Substitutions in a minibinder against a bacterial glucokinase

Our target was glucokinase from a Rikenellaceae bacterium.

The target sequence: MSRGVAKGCENAIFIAVGTGIGAGILIDGRVLHGASDIVGATGWMALEYPYQNKWDSCGCFESEASGNGIAARARELSTIHTSILNQESSTRDVFEAYEQNDPVAVMVLEKAIRFWGMAAANFVSLFNPQMLIFGGGVFGPATKYIDKIYQEASNWAQPIAIKECRFAATALPDTAGLYGAGAIAAIGYANSLKQN

The starting minibinder: MITLKEFLNINFNDDQREIFSEAFELAARILKRALKDSDESEESEERALERAEALLFGVMVAFAEENGLDPDSEEVQEVVKEAFEEVLEEVR

A model of the two together, with the target as the first chain:
């Protein structure tokens, strides 16, 4: 029978960058789940030394390179550098300010691009995927930086694996995270009523 | 627009549908665990949501791409959203 022979090698990693960072990992046609179904908690990826206490709650990668992390870092830096950004600035405002060469936006987004590239290199070297896909709300505006991310990853990654890996970015529904958060809250409430 | 079930039957082969089913079940377990009782040893609801989305969307997009479909097309985007809504129903 040709079914097993016709199955392609399925090695792809999806990195969701939204308010936080998570990943789905498919290797050798198998969805990775790990001992406790925690595979993909990649916001805790260690990308910078020394350790900083601001990373305690959600990890190094997420704290610096998620949507929430980008906004938080920009707000911090806006208190000590001249910037159009301020304490009310959103992640979208940071991306817009970056296009204006705002000094705070440049510092924050250049670091985020480095972290996305370094994280990608770690995935590539550890898993040898055929495809690495960036998505989530941040990868609407950040999609234009895919080449920079690939360039950064190429500095770090195993050279055979990086040459064989296709980087892509995809626009996903902006409301996917919002739907999920609202629906989860509603489900948790309904389940608590059933247990009574 | 076609339903998720129609999309999978038309565009995914048997192996891809089996892998989708595995991803679906794992996404549901991730979310169910986060809803149970959050403490320091459990993943927060927000992070569980991000991982469940990444897993399910990743499988859908990867197979759409492999099969020559545009993952950014309206059709793929609609069924990707429908797939996650189905996971939320399973968790309920």
């Amino acid at each position: 029978m040709s079914r097993g022979v016709a199955k392609g090698c399925e090695n792809a990693i999806f990195i969701a960058v939204g308010t936080g960072i998570g990943a789905g990992i498919l290797i050798d046609g198998r969805v990775l789940h790990g001992a406790s179904d925690i595979v993909g908690a990649t916001g805790w990826m260690a990308l910078e030394y020394p350790y900083q206490n601001k990373w305690d709650s959600c990890g190094c990668f997420e704290s610096e390179a998620s949507g929430n992390g980008i906004a938080a870092r920009a707000r911090e830096l806006s208190t000590i550098h001249t910037s159009i950004l301020n304490q009310e600035s959103s992640t979208r405002d940071v991306f817009e300010a970056y296009e204006q060469n705002d000094p705070v936006a440049v510092m924050v987004l250049e670091k985020a691009i480095r972290f996305w590239g370094m994280a990608a290199a770690n995935f590539v070297s550890l898993f040898n995927p055929q495809m690495l896909i960036f998505g989530g709300g941040v990868f609407g505006p950040a999609t234009k930086y895919i080449d920079k991310i690939y360039q950064e990853a190429s500095n770090w990654a195993q050279p055979i694996a990086i040459k064989e890996c296709r980087f892509a970015a995809t626009a996903l529904p902006d409301t996917a995270g919002l739907y999920g958060a609202g629906a989860i809250a509603a489900i948790g409430y309904a389940n608590s009523l059933k247990q009574n | 627009m076609i339903t998720l079930k129609e999309f999978l039957n038309i565009n995914f082969n048997d192996d891809q549908r089996e892998i989708f089913s595995e991803a679906f079940e794992l996404a549901a377990r991730i979310l169910k665990r986060a809803l149970k009782d959050s403490d320091e040893s459990e993943e927060s609801e927000e992070r569980a949501l991000e991982r469940a989305e990444a897993l399910l969307f990743g499988v859908m997009v990867a197979f759409a791409e492999e099969n020559g479909l545009d993952p950014d097309s309206e059709e793929v985007q609609e069924v990707v959203k429908e797939a996650f809504e189905e996971v939320l129903e399973e968790v309920r």

Every structure here was computed, and every effect came from comparing predicted interfaces rather than from measurement.

The first mutant, A54D/A62M, was predicted to weaken binding greatly relative to the starting design, our initial reference. In the binder's third helix, A54 had nestled against the target's A16 and A23, while A62 only grazed target M131 and I133. The mutant could not be placed reliably on the target. Burying a charged aspartate in a snug, nonpolar spot is a plausible cause, but the substitutions came together.

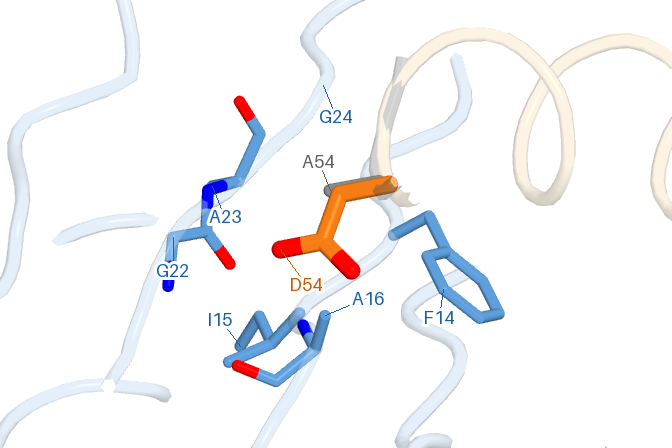
A54D laid onto the earlier pose near target A16 and A23, with the old side chain gray, the new one orange and target residues blue. Only one of the repeated predictions is pictured each time, with dashes for its possible hydrogen bonds; the text follows the consensus of the predictions, so the two can differ.

With R51F swapped in, we got a much weaker predicted binder. R51, also in the third helix, had hydrogen-bonded to the backbone of the target's D37 and V39 and lain along its I38, G40 and A41. Phenylalanine has no side-chain donors for those bonds, which may be why no dependable binding mode emerged.

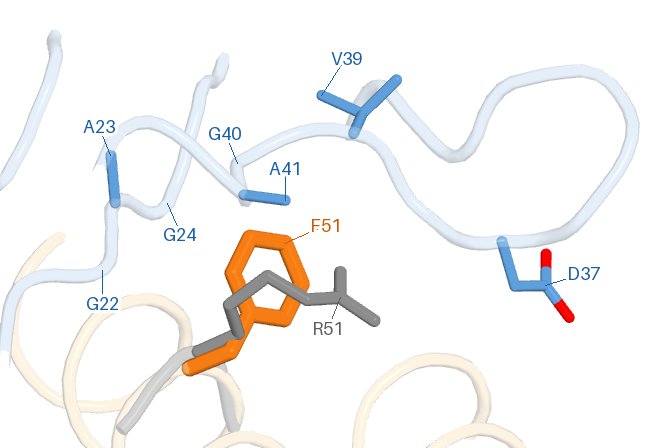
R51F laid onto the earlier pose near target D37, V39, G40 and A41.

R51E, computed against the same reference, was strongly negative for binding. Again the model found no convincing arrangement. Glutamate is polar, but it cannot donate hydrogen bonds to backbone carbonyls and would bring negative charge toward target D37. Polarity alone was apparently not enough.

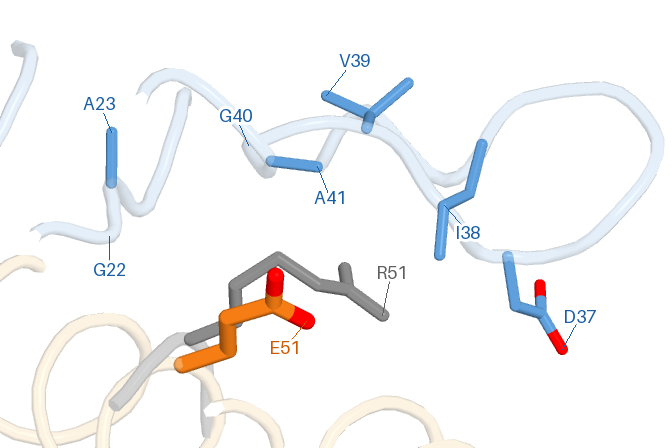
R51E laid onto the earlier pose near target D37, I38 and V39.

Predicted binding with A62M/Q77F worsened. The methionine reached the target's A12 and L26, and position 77, in the binder's fourth helix, added target L172 to its contact with P173. These extra nonpolar contacts did not explain the loss. The complex did still form with M62, which casts suspicion on the aspartate in the first mutant.

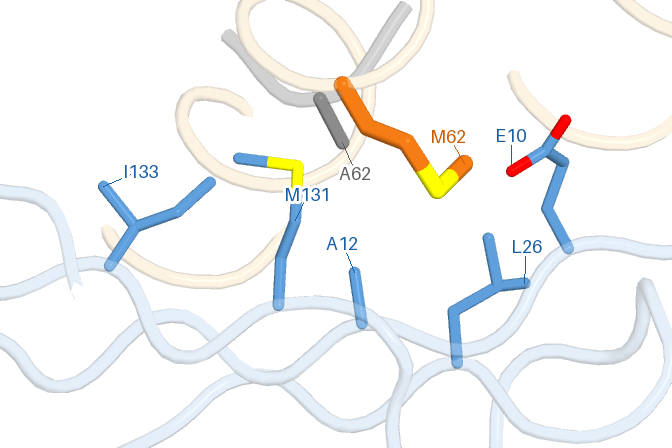
A62M near target A12, L26, M131 and I133.

R92V was predicted to improve binding. The binder's last residue rested against target I187 both before and after, and elsewhere binder E66 gained contact with target G8. A compact, nonpolar valine probably suits an isoleucine neighbor better than a long, charged arginine does. This mutant became the reference.

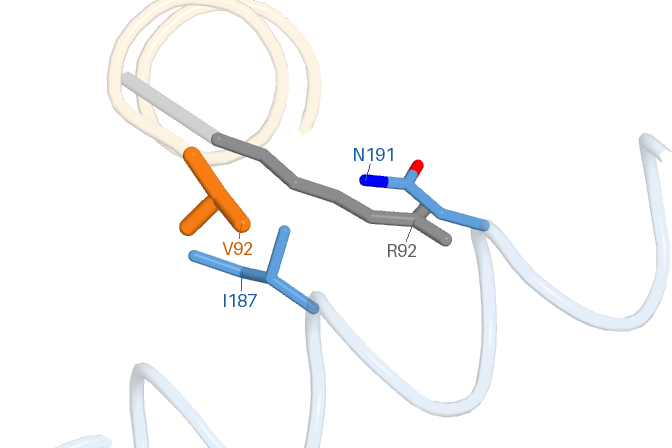
R92V near target I187 and N191.

Swapping in R29K left a design expected to bind much like the reference. In the binder's second helix, lysine kept the salt bridge that arginine had made with target D37, so either positive group seemed to serve. Some contacts shifted elsewhere, to no clear net effect, and R29 stayed.

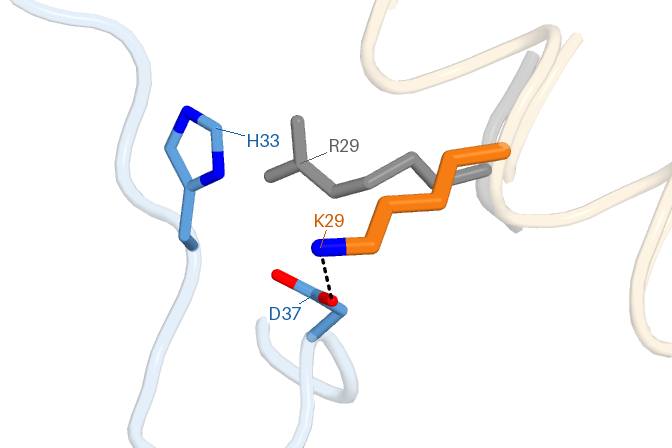
R29K near target H33 and D37.

The computed effect of F84L was negative for binding. From the fourth helix, F84 had touched the target's T175 and Y179, whereas leucine reached only T175. Although other contacts also moved, the likely cost was losing an aromatic partner for that tyrosine.

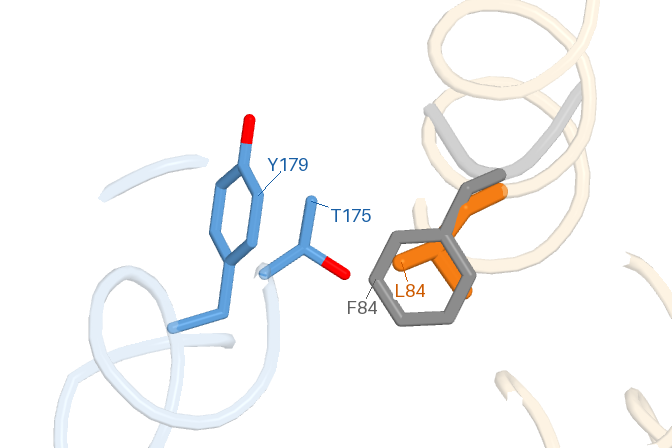
F84L near target T175 and Y179.

Modelled binding with E22A worsened sharply. E22, in the second helix, had formed a salt bridge with target R30 and leaned against target V31. Alanine offers neither the charge nor the reach, which could explain why the binder no longer settled into a credible position.

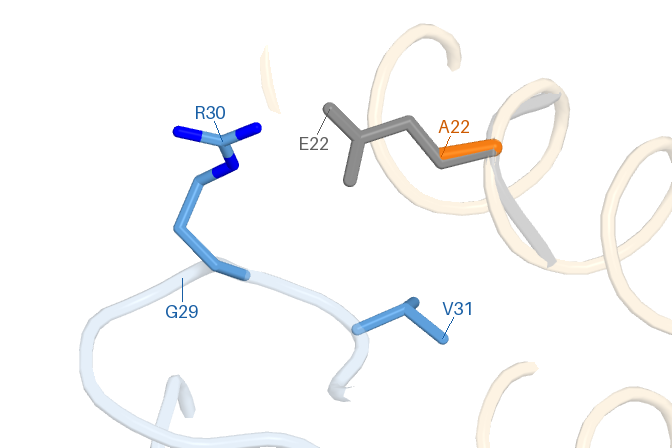
E22A laid onto the earlier pose near target G29, R30 and V31.

D15M was predicted to weaken binding severely. D15, in the second helix, had no consistent contact with the target, and methionine merely brushed target E10. Elsewhere, binder E43 lost touch with target I38. These small changes did not account for so large a drop.

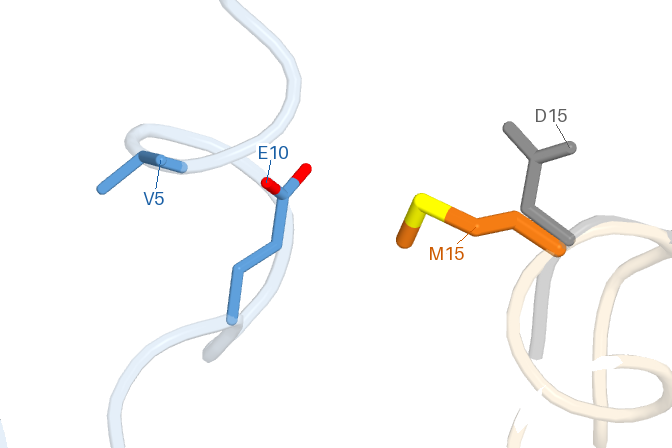
D15M near target V5 and E10.

Putting in E53G gave a stronger predicted binder. This third-helix glutamate had hydrogen-bonded to the target's T175 and touched its A176, but it also sat close to the negative charge of target D174. Glycine kept only a faint contact with T175, while the backbone of binder L49 gained a hydrogen bond to that threonine. Relief of repulsion, perhaps with a closer fit, seems to have outweighed the lost bonds. We carried E53G forward alongside R92V.

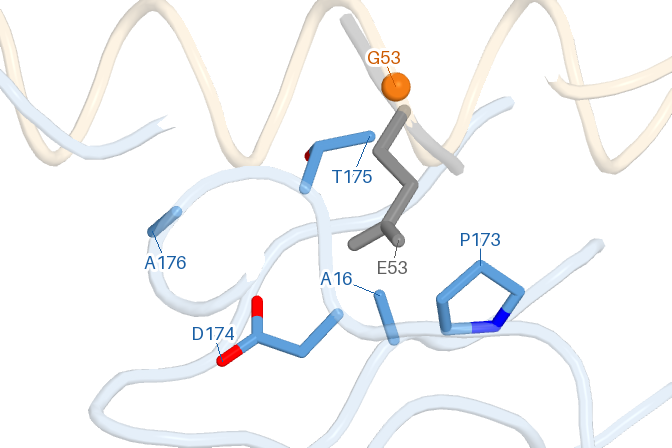
E53G near target D174, T175 and A176.

Against this new reference, E45V/R51Q came out negative for computed binding. In the third helix, position 45 traded a glancing contact with target A181 for a firmer one with target I184. Q51 hydrogen-bonded to the backbone of target A23 and V39, but lost arginine's bond to D37 and its contacts with I38 and A41. Binder E22, E43 and R47 also lost contacts. Glutamine looked like only a partial stand-in, though its effect was not isolated.

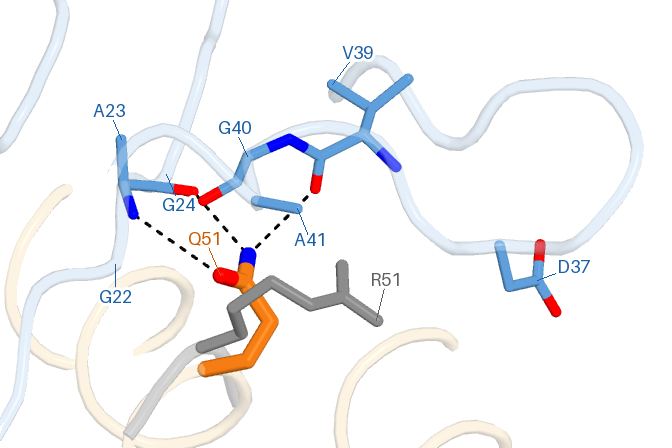
R51Q near target A23, D37, V39 and G40.

With F57E, predicted binding worsened. The phenylalanine, in the third helix, had lain against target T175; glutamate instead met the target's F14 and L172, and the backbone bond from binder L49 to T175 disappeared. A carboxylate was probably a poor match for those greasy neighbors.

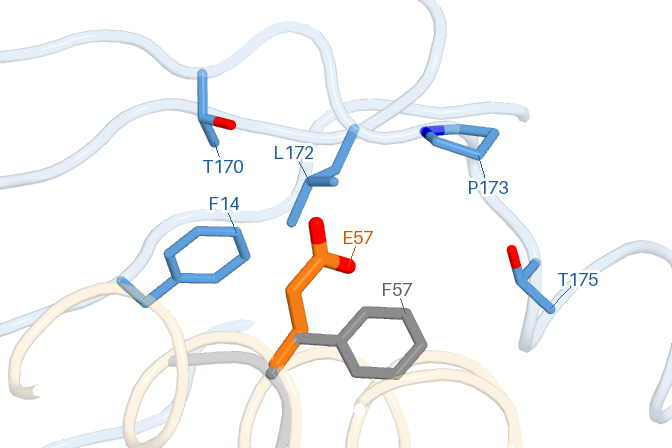
F57E near target F14, L172 and T175.

E22W was predicted to weaken binding drastically. In this reference, binder E22 touched target V31, though its salt bridge to R30 was not evident. With tryptophan, the model could not dock the binder with any certainty. Since both a small and a bulky uncharged replacement fared badly, the site may favor glutamate's combination of length and charge.

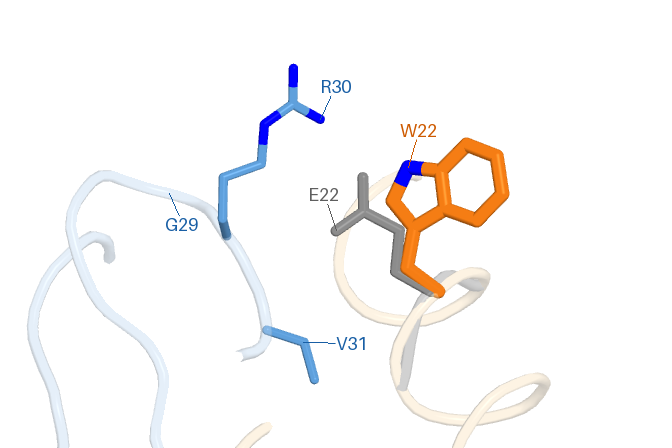
E22W laid onto the earlier pose near target G29, R30 and V31.

Swapping in E50T/L55V produced a stronger binder in the model. Both positions lie in the third helix. E50 had hydrogen-bonded to the backbone of target G20 but was another acid near target D174, and the neutral threonine settled against target I21 instead. V55 kept leucine's contact with target G24 and gave up V31. Meanwhile, binder E46 gained contact with target T19, and binder F57 with target P173. Less repulsion would again fit, but the credit belongs to the pair, and both joined the reference.

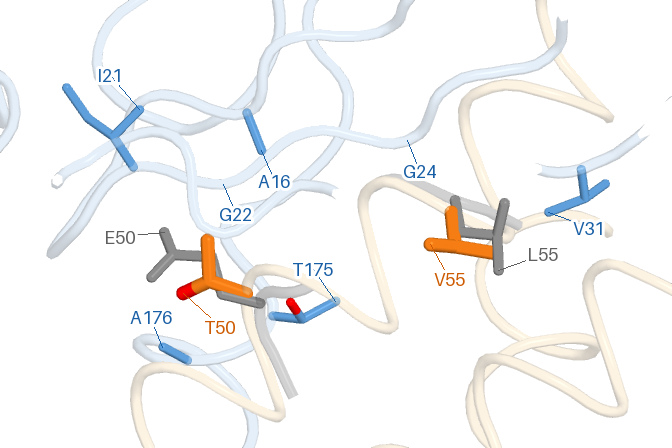
E50T and L55V near target I21, G24 and V31.

E66L, computed against that reference, was essentially flat for binding. The third-helix glutamate had touched the target's G8 and C9 and hydrogen-bonded to the C9 backbone, while leucine touched C9 and M131. New nonpolar contact may have offset the lost bond. We kept E66.

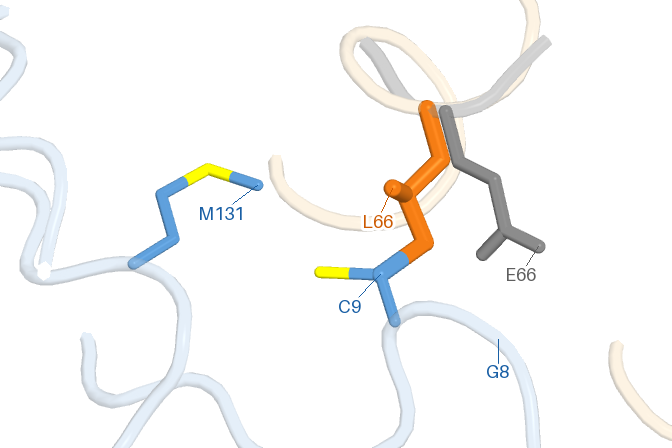
E66L near target G8, C9 and M131.

Predicted binding with F84Y held. Tyrosine met target T175 and Y179 just as phenylalanine had. Taken with the leucine result, this suggested that the ring mattered and the hydroxyl added little. The reference kept F84.

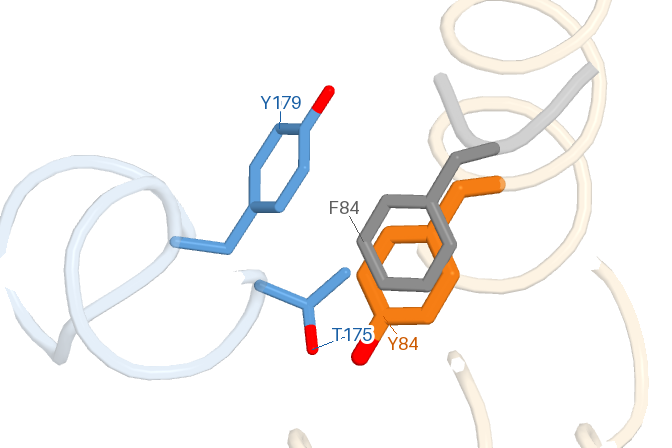
F84Y near target T175 and Y179.

R29F/F63L was predicted to weaken binding. F29 still touched target D37 but could not form the salt bridge, and in the third helix, L63 lost phenylalanine's contact with target L26. Binder E66 also came near the like-charged target E10. Binder E22 and R33 gained hydrogen bonds, apparently not enough to compensate. Either substitution could have contributed, and neither was kept.

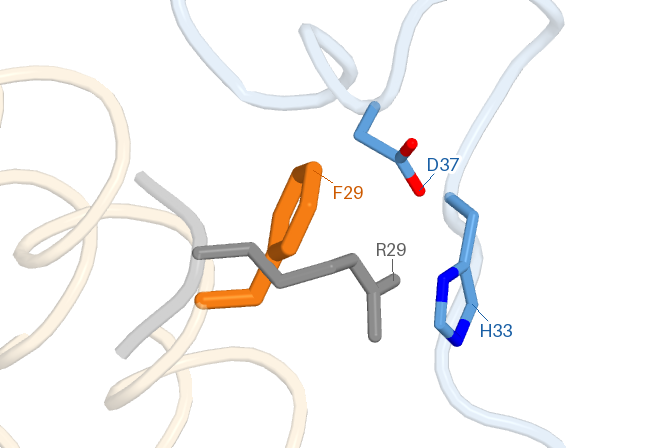
R29F near target H33 and D37.

The best design overall thus carried E50T/E53G/L55V/R92V, and it was predicted to bind far better than the start, with a confidently modelled interface.

Its sequence: MITLKEFLNINFNDDQREIFSEAFELAARILKRALKDSDESEESEERALTRAGAVLFGVMVAFAEENGLDPDSEEVQEVVKEAFEEVLEEVV

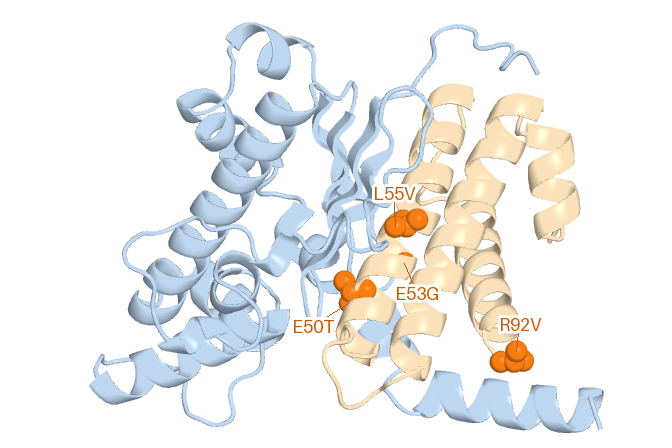
The final complex, with the target pale blue, the binder pale orange and the side chains that differ from the start as orange spheres.

So what does this target want from a binder? The predictions favor arginine at binder position 51, bonding to the backbone of target D37 and V39, and glutamate at 22, beside target R30 and V31. They support arginine or lysine at 29, opposite target D37. They favor aromatic rings at 57, among target F14, L172, P173 and T175, and at 84, against target Y179, along with valine at 92 near target I187. Near target D174 they prefer small, neutral residues: glycine at 53 and threonine at 50, the latter tested only with valine at 55. Position 66 accepted either glutamate or leucine.

On less direct evidence, they favor keeping binder A54 small and nonpolar and F63 against target L26. They also favor retaining binder D15, for reasons the contacts did not reveal. They argue against acids near target D174 or in the nonpolar patch around target F14, and against assuming that a larger hydrophobic side chain will help simply because it touches more of the target.